# Nanobody edits against a nuclear transport factor 2 family protein

This site, on a nuclear transport factor 2 family protein from Actinomycetes, mixes nonpolar side chains with acidic and basic ones across strands and loops. A binder has to cover the oily surface while accommodating nearby charges and backbone groups that would otherwise bond with water. All structures and outcomes described here were computed, and no affinity was measured.

Target sequence: MNLEERVLRLEAAELARGLLNTYSHVLDDPRPETVAALFAEDAVLTTPSASVRGRAEIQAWYEKAFAADPSRKRHFLVHPRVTWLGDFRVRVESSFLFTGRADRRSVIGWGDYDDVIAVGGEPKFVRKDIVPSLATDLAAGWAL

Starting nanobody: EVQLVESGGGLVQAGGSLRLSCVASGINANLANMAWYRQPPGNERDWVATIFDDSTKYADSVKGRFTVSRDNAKNTLYLQMNSLEPEDTATYYCWDPLLLIWGQGTLVTVSS

Co-folded model of the target and the binder:
């Protein structure tokens, strides 16, 4: 791999991590249209309960999700691992931690993201897989 | 689309029992991580019980009286409520914290 290809791949990785950081910031001031704008027009969002194709459908999904749980959240993105896929695409495997706050609820949760990001222009999610692991009220805790 | 639907609420005398159900529809959920909350009249939602894996946790106010269980074949979470007290009067909600979704609630009224 020549120097130009190595630099291109390093820049692609940095752009992809940047998109993930932006995603976490946008989730903490939740506006469905702002989140959807981070996705390609024909992107796919997958959760354990749904697979949603297209930016407009993804926007509707986030709108419903934000309305269903209006608690104040903070998201923390951790240890992204980037794999070059070619064709100006990268796969990023990362984890998230979030806290949620409401009047009588304190929530913590975590899981993983598995993403494909196009970096040939403005970085966009082509595929985002959200794989939650556990979430709970702090009053319950998570000890076995 | 995923929905949680609670049922089994109603009017009961103090000392009585009720069993609430929460049916998950539109998904193939294993119900591994679920919770019950309740909202007393004029108050906010309070945590009641949580089930994850094979573990169950209960608020101090309901320990020994309430039992959470699930039937994965029916995609149903249960709350068995025994020795009910007037202070247990509330709208009861199931919550899926992995999907961040709530049911519509079912009202339990315990008369003295």
């Amino acid at each position: 791999m020549n120097l130009e290809e190595r630099v291109l791949r390093l820049e692609a990785a940095e752009l992809a991590r940047g998109l993930l950081n932006t995603y976490s910031h946008v989730l903490d001031d939740p506006r469905p249209e702002t989140v959807a704008a981070l996705f390609a027009e024909d992107a796919v969002l997958t959760t354990p309960s749904a697979s949603v194709r297209g930016r407009a459908e993804i926007q509707a999904w986030y709108e419903k999700a934000f309305a269903a749980d209006p608690s104040r959240k903070r998201h923390f993105l951790v240890h992204p691992r980037v794999t070059w896929l070619g064709d100006f695409r990268v796969r990023v495997e990362s984890s998230f931690l979030f806290t949620g706050r409401a009047d009588r609820r304190s929530v913590i949760g975590w899981g993983d993201y598995d993403d494909v990001i196009a970096v040939g222009g403005e970085p966009k999610f082509v595929r985002k897989d959200i794989v939650p692991s556990l979430a709970t009220d702090l009053a319950a805790g998570w000890a076995l | 689309e995923v929905q949680l639907v609670e049922s089994g609420g109603g009017l009961v005398q103090a000392g009585g029992s009720l069993r609430l159900s929460c049916v998950a529809s539109g998904i193939n959920a294993n119900l591994a991580n679920m919770a019950w909350y309740r909202q007393p009249p004029g108050n906010e939602r309070d945590w009641v019980a949580t089930i994850f894996d094979d573990s169950t946790k209960y608020a101090d106010s309901v320990k020994g009286r309430f039992t959470v269980s699930r039937d994965n074949a029916k995609n149903t979470l249960y709350l068995q409520m025994n020795s009910l007290e007037p202070e247990d009067t509330a709208t009861y909600y199931c919550w899926d914290p992995l999907l961040l979704i709530w049911g519509q609630g079912t009202l339990v009224t315990v008369s003295s």

Residues are numbered sequentially along each chain, without an antibody numbering scheme. Every edit was made in the nanobody, and each mutant was compared with the baseline, the best design up to that point.

## 1. L98→N

In CDR3, L98 rested against target P132, L134 and A135. Asparagine was predicted to weaken binding severely, and no reliable pose emerged. The starting design probably depended on this nonpolar contact, which a polar amide could not supply.

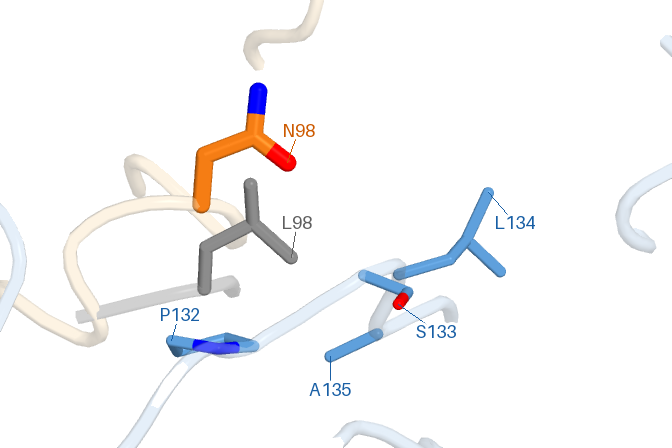
L98→N beside target P132, S133, L134 and A135, with the old side chain gray, the new one orange and target residues blue. In every panel, a dashed line is a polar contact in that particular model; the text goes by what most predictions agree on, which may be fewer bonds.

## 2. S55→G

The CDR2 residue S55 touched target L144. With glycine, the modelled interface deteriorated sharply and the binder's placement became uncertain. The starting design may have been unable to spare this small contact or absorb the added backbone flexibility.

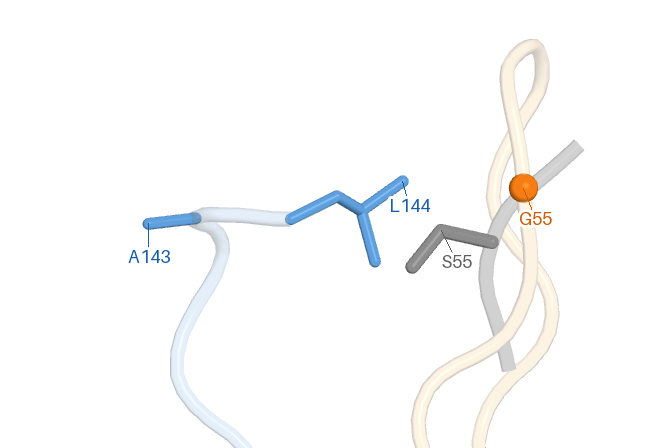
S55→G near target A143 and L144.

## 3. F52→N

The ring of F52, in CDR2, lay against target L134, W142 and L144. The edit was predicted to be very harmful, leaving no dependable complex. Asparagine was likely too small and polar to cover this hydrophobic patch.

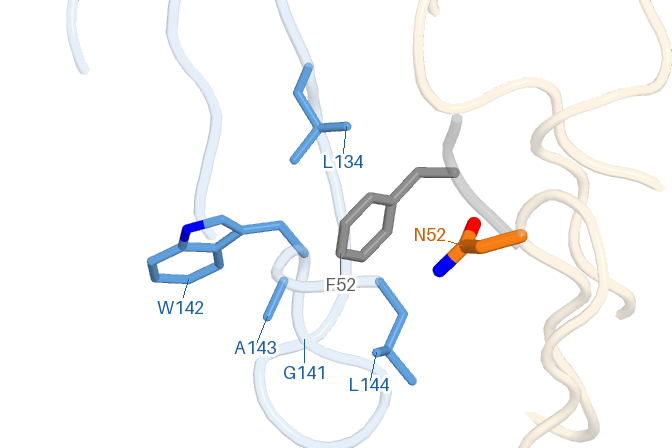
F52→N with target L134, W142, L144 and their neighbors.

## 4. L98→M

Methionine replaced the leucine that contacted target P132, L134 and A135. It was predicted to diminish binding greatly and yielded no trustworthy pose. Since methionine is also nonpolar, leucine's branched shape apparently mattered in the starting design.

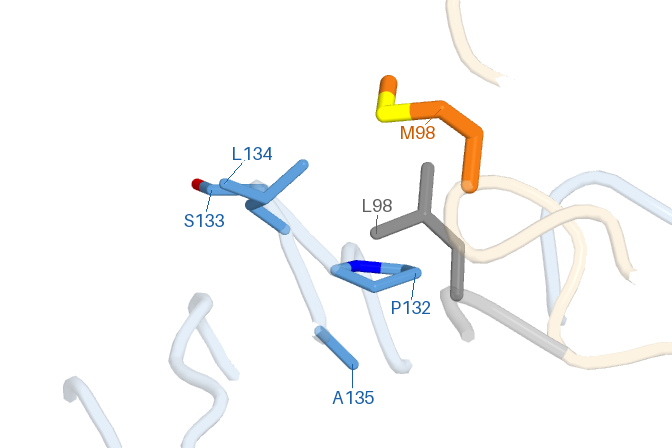
L98→M beside target P132 through A135.

## 5. K57→M

K57 of CDR2 leaned on target A140 and hydrogen-bonded to the backbone of target A143. Methionine was predicted to be highly damaging, and the binder could not be placed with confidence. It retains a long chain but lacks the amine, suggesting that lysine's hydrogen bonding or charge was important.

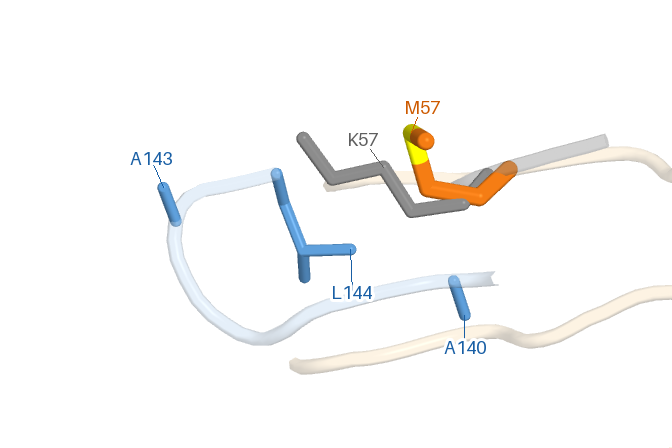
K57→M near target A140, A143 and L144.

## 6. L98→V

This edit shortened the side chain facing target P132, L134 and A135. The modelled interface deteriorated badly, with no credible pose. Valine branches nearer the backbone and may have fallen short of the surface that leucine reached.

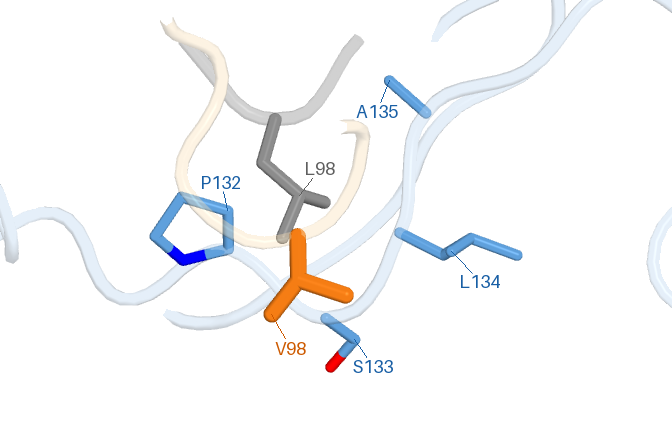
L98→V beside target P132 through A135.

## 7. F52→I, P97→A, L100→F

F52 covered target L134, W142 and L144. In CDR3, P97 touched target A135, and L100 met target D69 and F98. Together, the edits were predicted to strengthen binding, and this mutant became the baseline.

I52 kept the contact with target L144, while A97 formed a backbone-to-backbone hydrogen bond with target A135. F100 nestled among target F96, F98, P132, L134 and A135. Binder K57 also shifted its hydrogen bond from the backbone of target A143 to that of A140. Alanine has a backbone NH that proline lacks, and phenylalanine offers a broad nonpolar face. Either could have helped, but no edit was isolated.

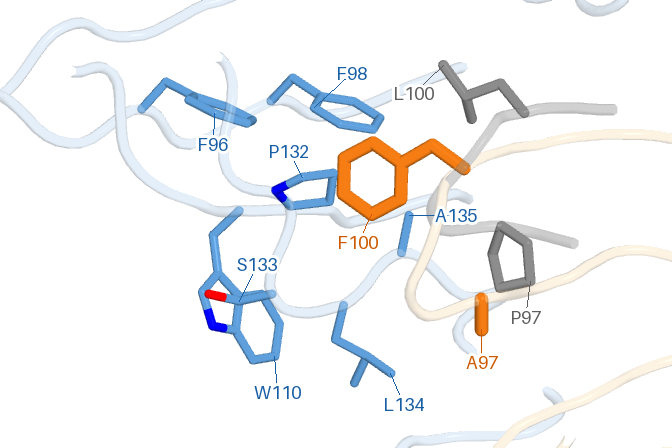
L100→F and P97→A among target F96, F98, W110 and P132 through A135.

## 8. I52→N

In the new baseline, I52 contacted target L144. Asparagine was predicted to weaken binding drastically and gave no reliable pose. As in mutant 3, a polar amide seemed a poor partner for this nonpolar surface.

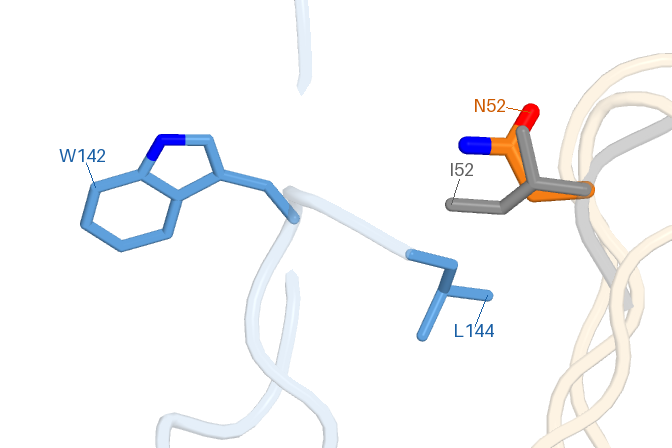
I52→N laid onto the baseline pose, near target W142 and L144.

## 9. I52→F, A97→S, L98→F

I52 touched target L144, A97 bonded to the backbone of target A135, and L98 now only grazed target P132, S133 and L134. The combination was predicted to be harmful.

F52 reached target W142 and L144, S97 added a second hydrogen bond to target A135, and the binder's F98 met target L134. However, binder S55 and K57 both lost contact with target L144. The larger ring at 52 may have displaced them, although the cost could not be assigned to one edit.

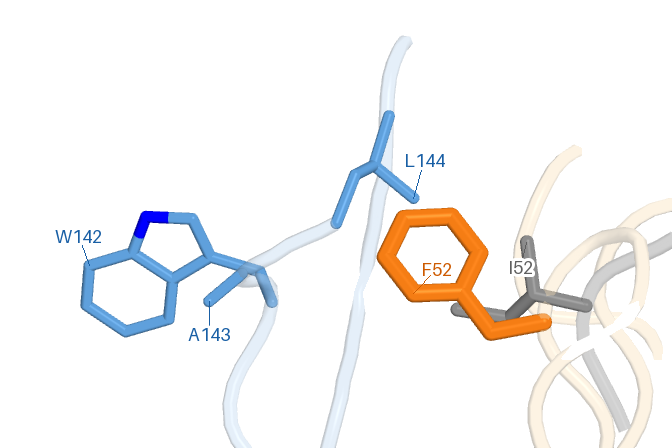
I52→F near target W142, A143 and L144.

## 10. N28→G, I52→F, F100→L

N28 of CDR1 touched target P48 and hydrogen-bonded to its backbone. I52 lay on target L144, and F100 sat in the cluster around target F96 and F98. The modelled interface deteriorated severely, leaving the pose unresolved. Losing the ring at 100 was a plausible cause, but the other edits could also have contributed.

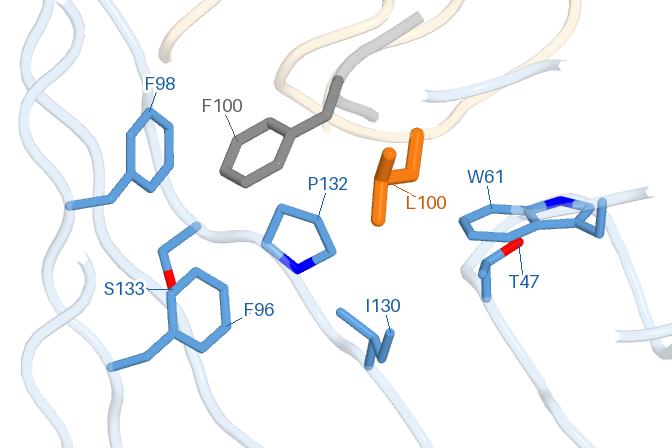
F100→L among target residues including W61, F96, F98, I130 and P132.

## 11. I101→L

I101 of CDR3 only brushed target S49. Leucine was predicted to be tolerated, with essentially no change, and the baseline was retained. L101 made no lasting target contact, while binder I27 gained one with target S49. Position 101 was probably too peripheral for this change of branching to matter.

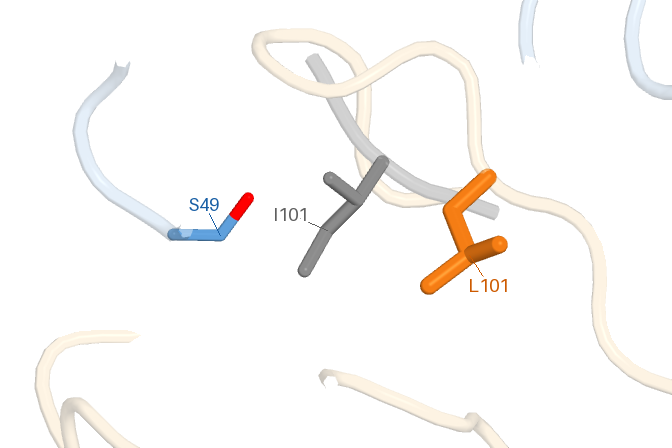
I101→L near target S49.

## 12. T50→D

In CDR2, T50 made light contact with target A140 and L144. Aspartate was predicted to diminish binding steeply, and no convincing complex was obtained. A carboxylate beside these nonpolar residues would likely shed water without gaining a compensating partner.

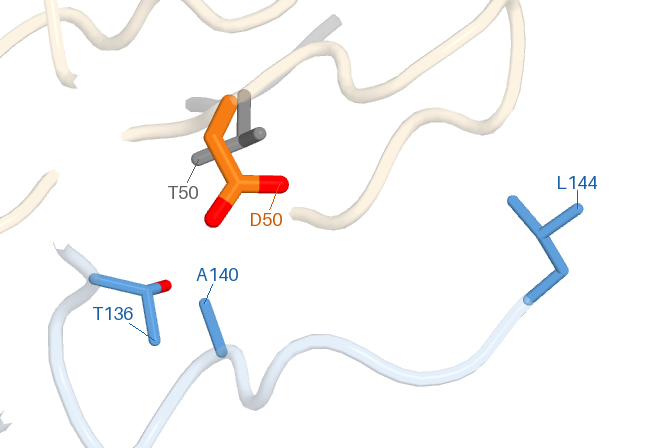
T50→D near target T136, A140 and L144.

## 13. W95→L

W95, at the base of CDR3, hydrogen-bonded to the backbone of target A135. The edit was predicted to be harmless but brought no clear gain, so it was not kept. L95 had no persistent target contact. The bond appeared dispensable, perhaps because binder A97 also engaged target A135.

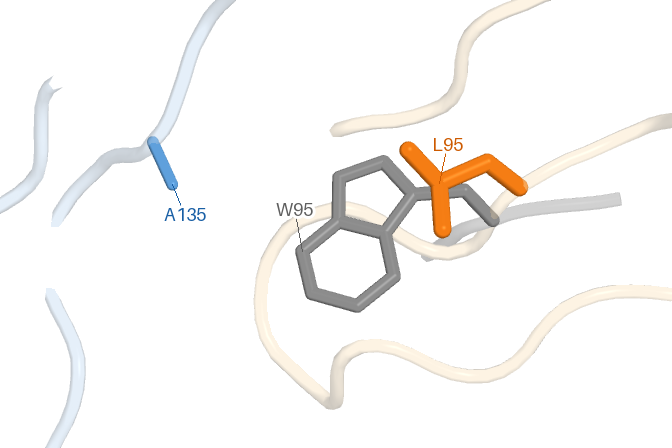
W95→L near target A135.

## 14. I52→A

Alanine replaced the isoleucine resting on target L144. This was predicted to be severely damaging and produced no dependable pose. Together with the asparagine mutants, it suggested that position 52 needed bulk as well as nonpolar character.

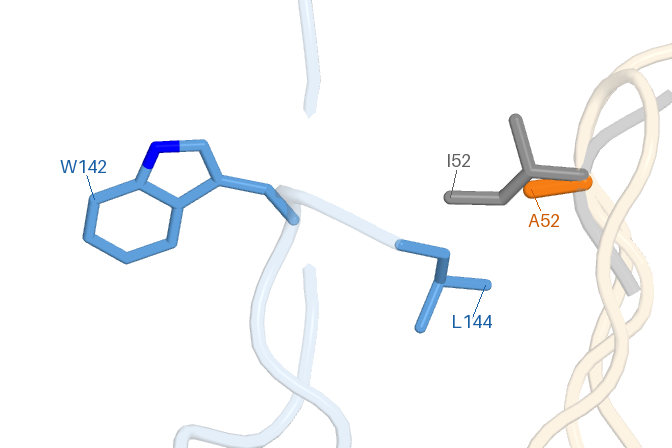
I52→A laid onto the baseline pose, near target W142 and L144.

## 15. N28→A, S55→G, K57→R

N28 bonded to the backbone of target P48, and S55 touched target L144. K57 lay along target A140 and L144 and bonded to the backbones of target A139 and A140. The edits were predicted to weaken binding greatly, and the pose became uncertain. Removing the amide at 28 or introducing a bulkier cation at 57 may have disrupted those bonds, but the effects were not separated.

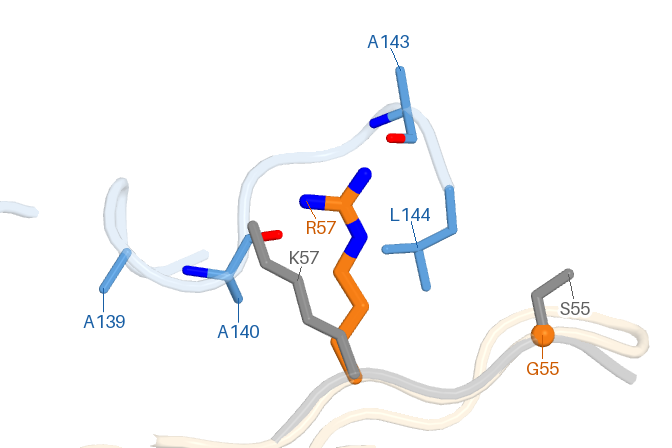
K57→R and S55→G laid onto the baseline pose, near target A139, A140, A143 and L144.

## 16. L98→N

L98 had only glancing contact with target P132, S133 and L134 in this baseline. Asparagine was predicted to boost binding and was carried forward.

N98 hydrogen-bonded to the backbone of target S133. Binder N33 gained contact with target L134, while K57 lost its bond to target A140. The contrast with mutant 1 probably reflected the edits from mutant 7: with F100 covering target P132, L134 and A135, position 98 was free to take a polar role.

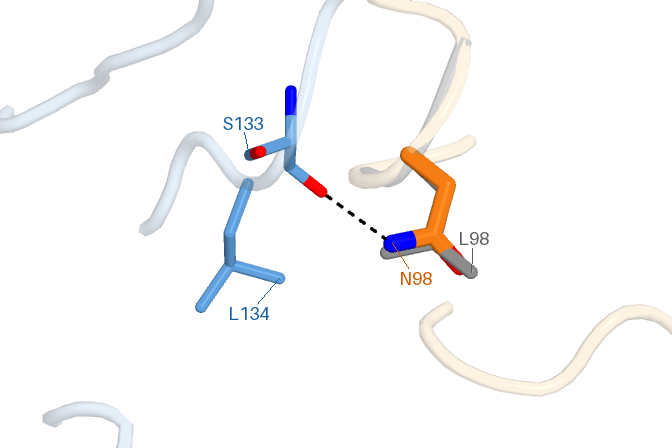
L98→N beside target S133 and L134.

## 17. K57→D

K57 bonded to the backbone of target A139 and lay against target A140 and L144. With aspartate, the modelled interface deteriorated.

D57 kept only the contact with target L144. Farther away, binder V2 lost its backbone bond to target S49, while binder E1 engaged target S49, A50 and S51. Like methionine, aspartate cannot donate a side-chain hydrogen bond to a backbone carbonyl, which may explain the loss.

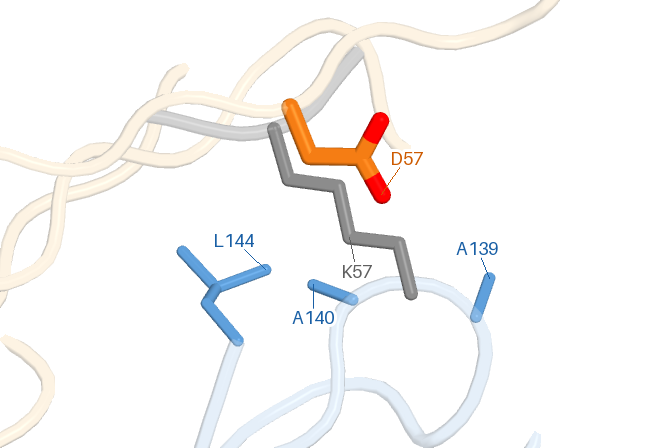
K57→D near target A139, A140 and L144.

## 18. S55→G

S55 still rested on target L144. Glycine was predicted to be advantageous, and the mutant became the baseline. G55 only skimmed target L144, so the contacts did not explain the gain. Unlike in mutant 2, the remodelled interface may have been secure enough to benefit from a more flexible CDR2 turn.

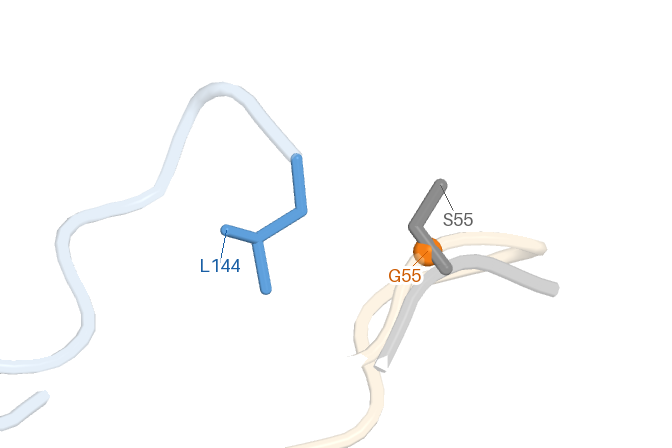
S55→G near target L144.

## The final design

Mutant 18 was the best overall, carrying F52→I, S55→G, P97→A, L98→N and L100→F. Its interface was modelled with confidence and was predicted to bind far better than that of the starting design.

Final nanobody: EVQLVESGGGLVQAGGSLRLSCVASGINANLANMAWYRQPPGNERDWVATIIDDGTKYADSVKGRFTVSRDNAKNTLYLQMNSLEPEDTATYYCWDANLFIWGQGTLVTVSS

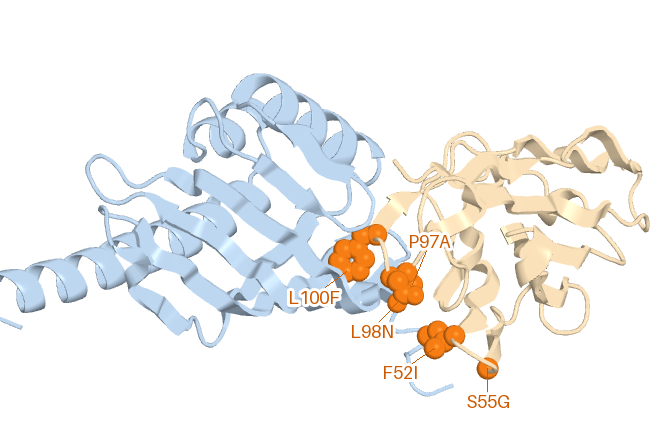
The final complex, with the target pale blue, the binder pale orange and side chains that differ from the start as orange spheres.

## What the target wants from a binder

The predictions favored covering two nonpolar patches. A sizeable hydrophobic residue at binder position 52, isoleucine in the best design, lay against target W142 and L144. F100 filled the patch around target F96, F98, P132 and L134, although its contribution was never isolated.

They also favored hydrogen bonds to the target backbone: binder A97 to A135, N98 to S133, and K57 to A139. Framework contacts, including binder W47 on target D137, A139 and A140 and a salt bridge from binder D46 to target R104, went untested. Binder positions 95 and 101 each tolerated leucine.

The predictions argued against asparagine or alanine at 52, aspartate at 50, and replacing the lysine at 57. N98 and G55 were favored only in designs already carrying I52, A97 and F100, so neither should be introduced without regard to its surroundings.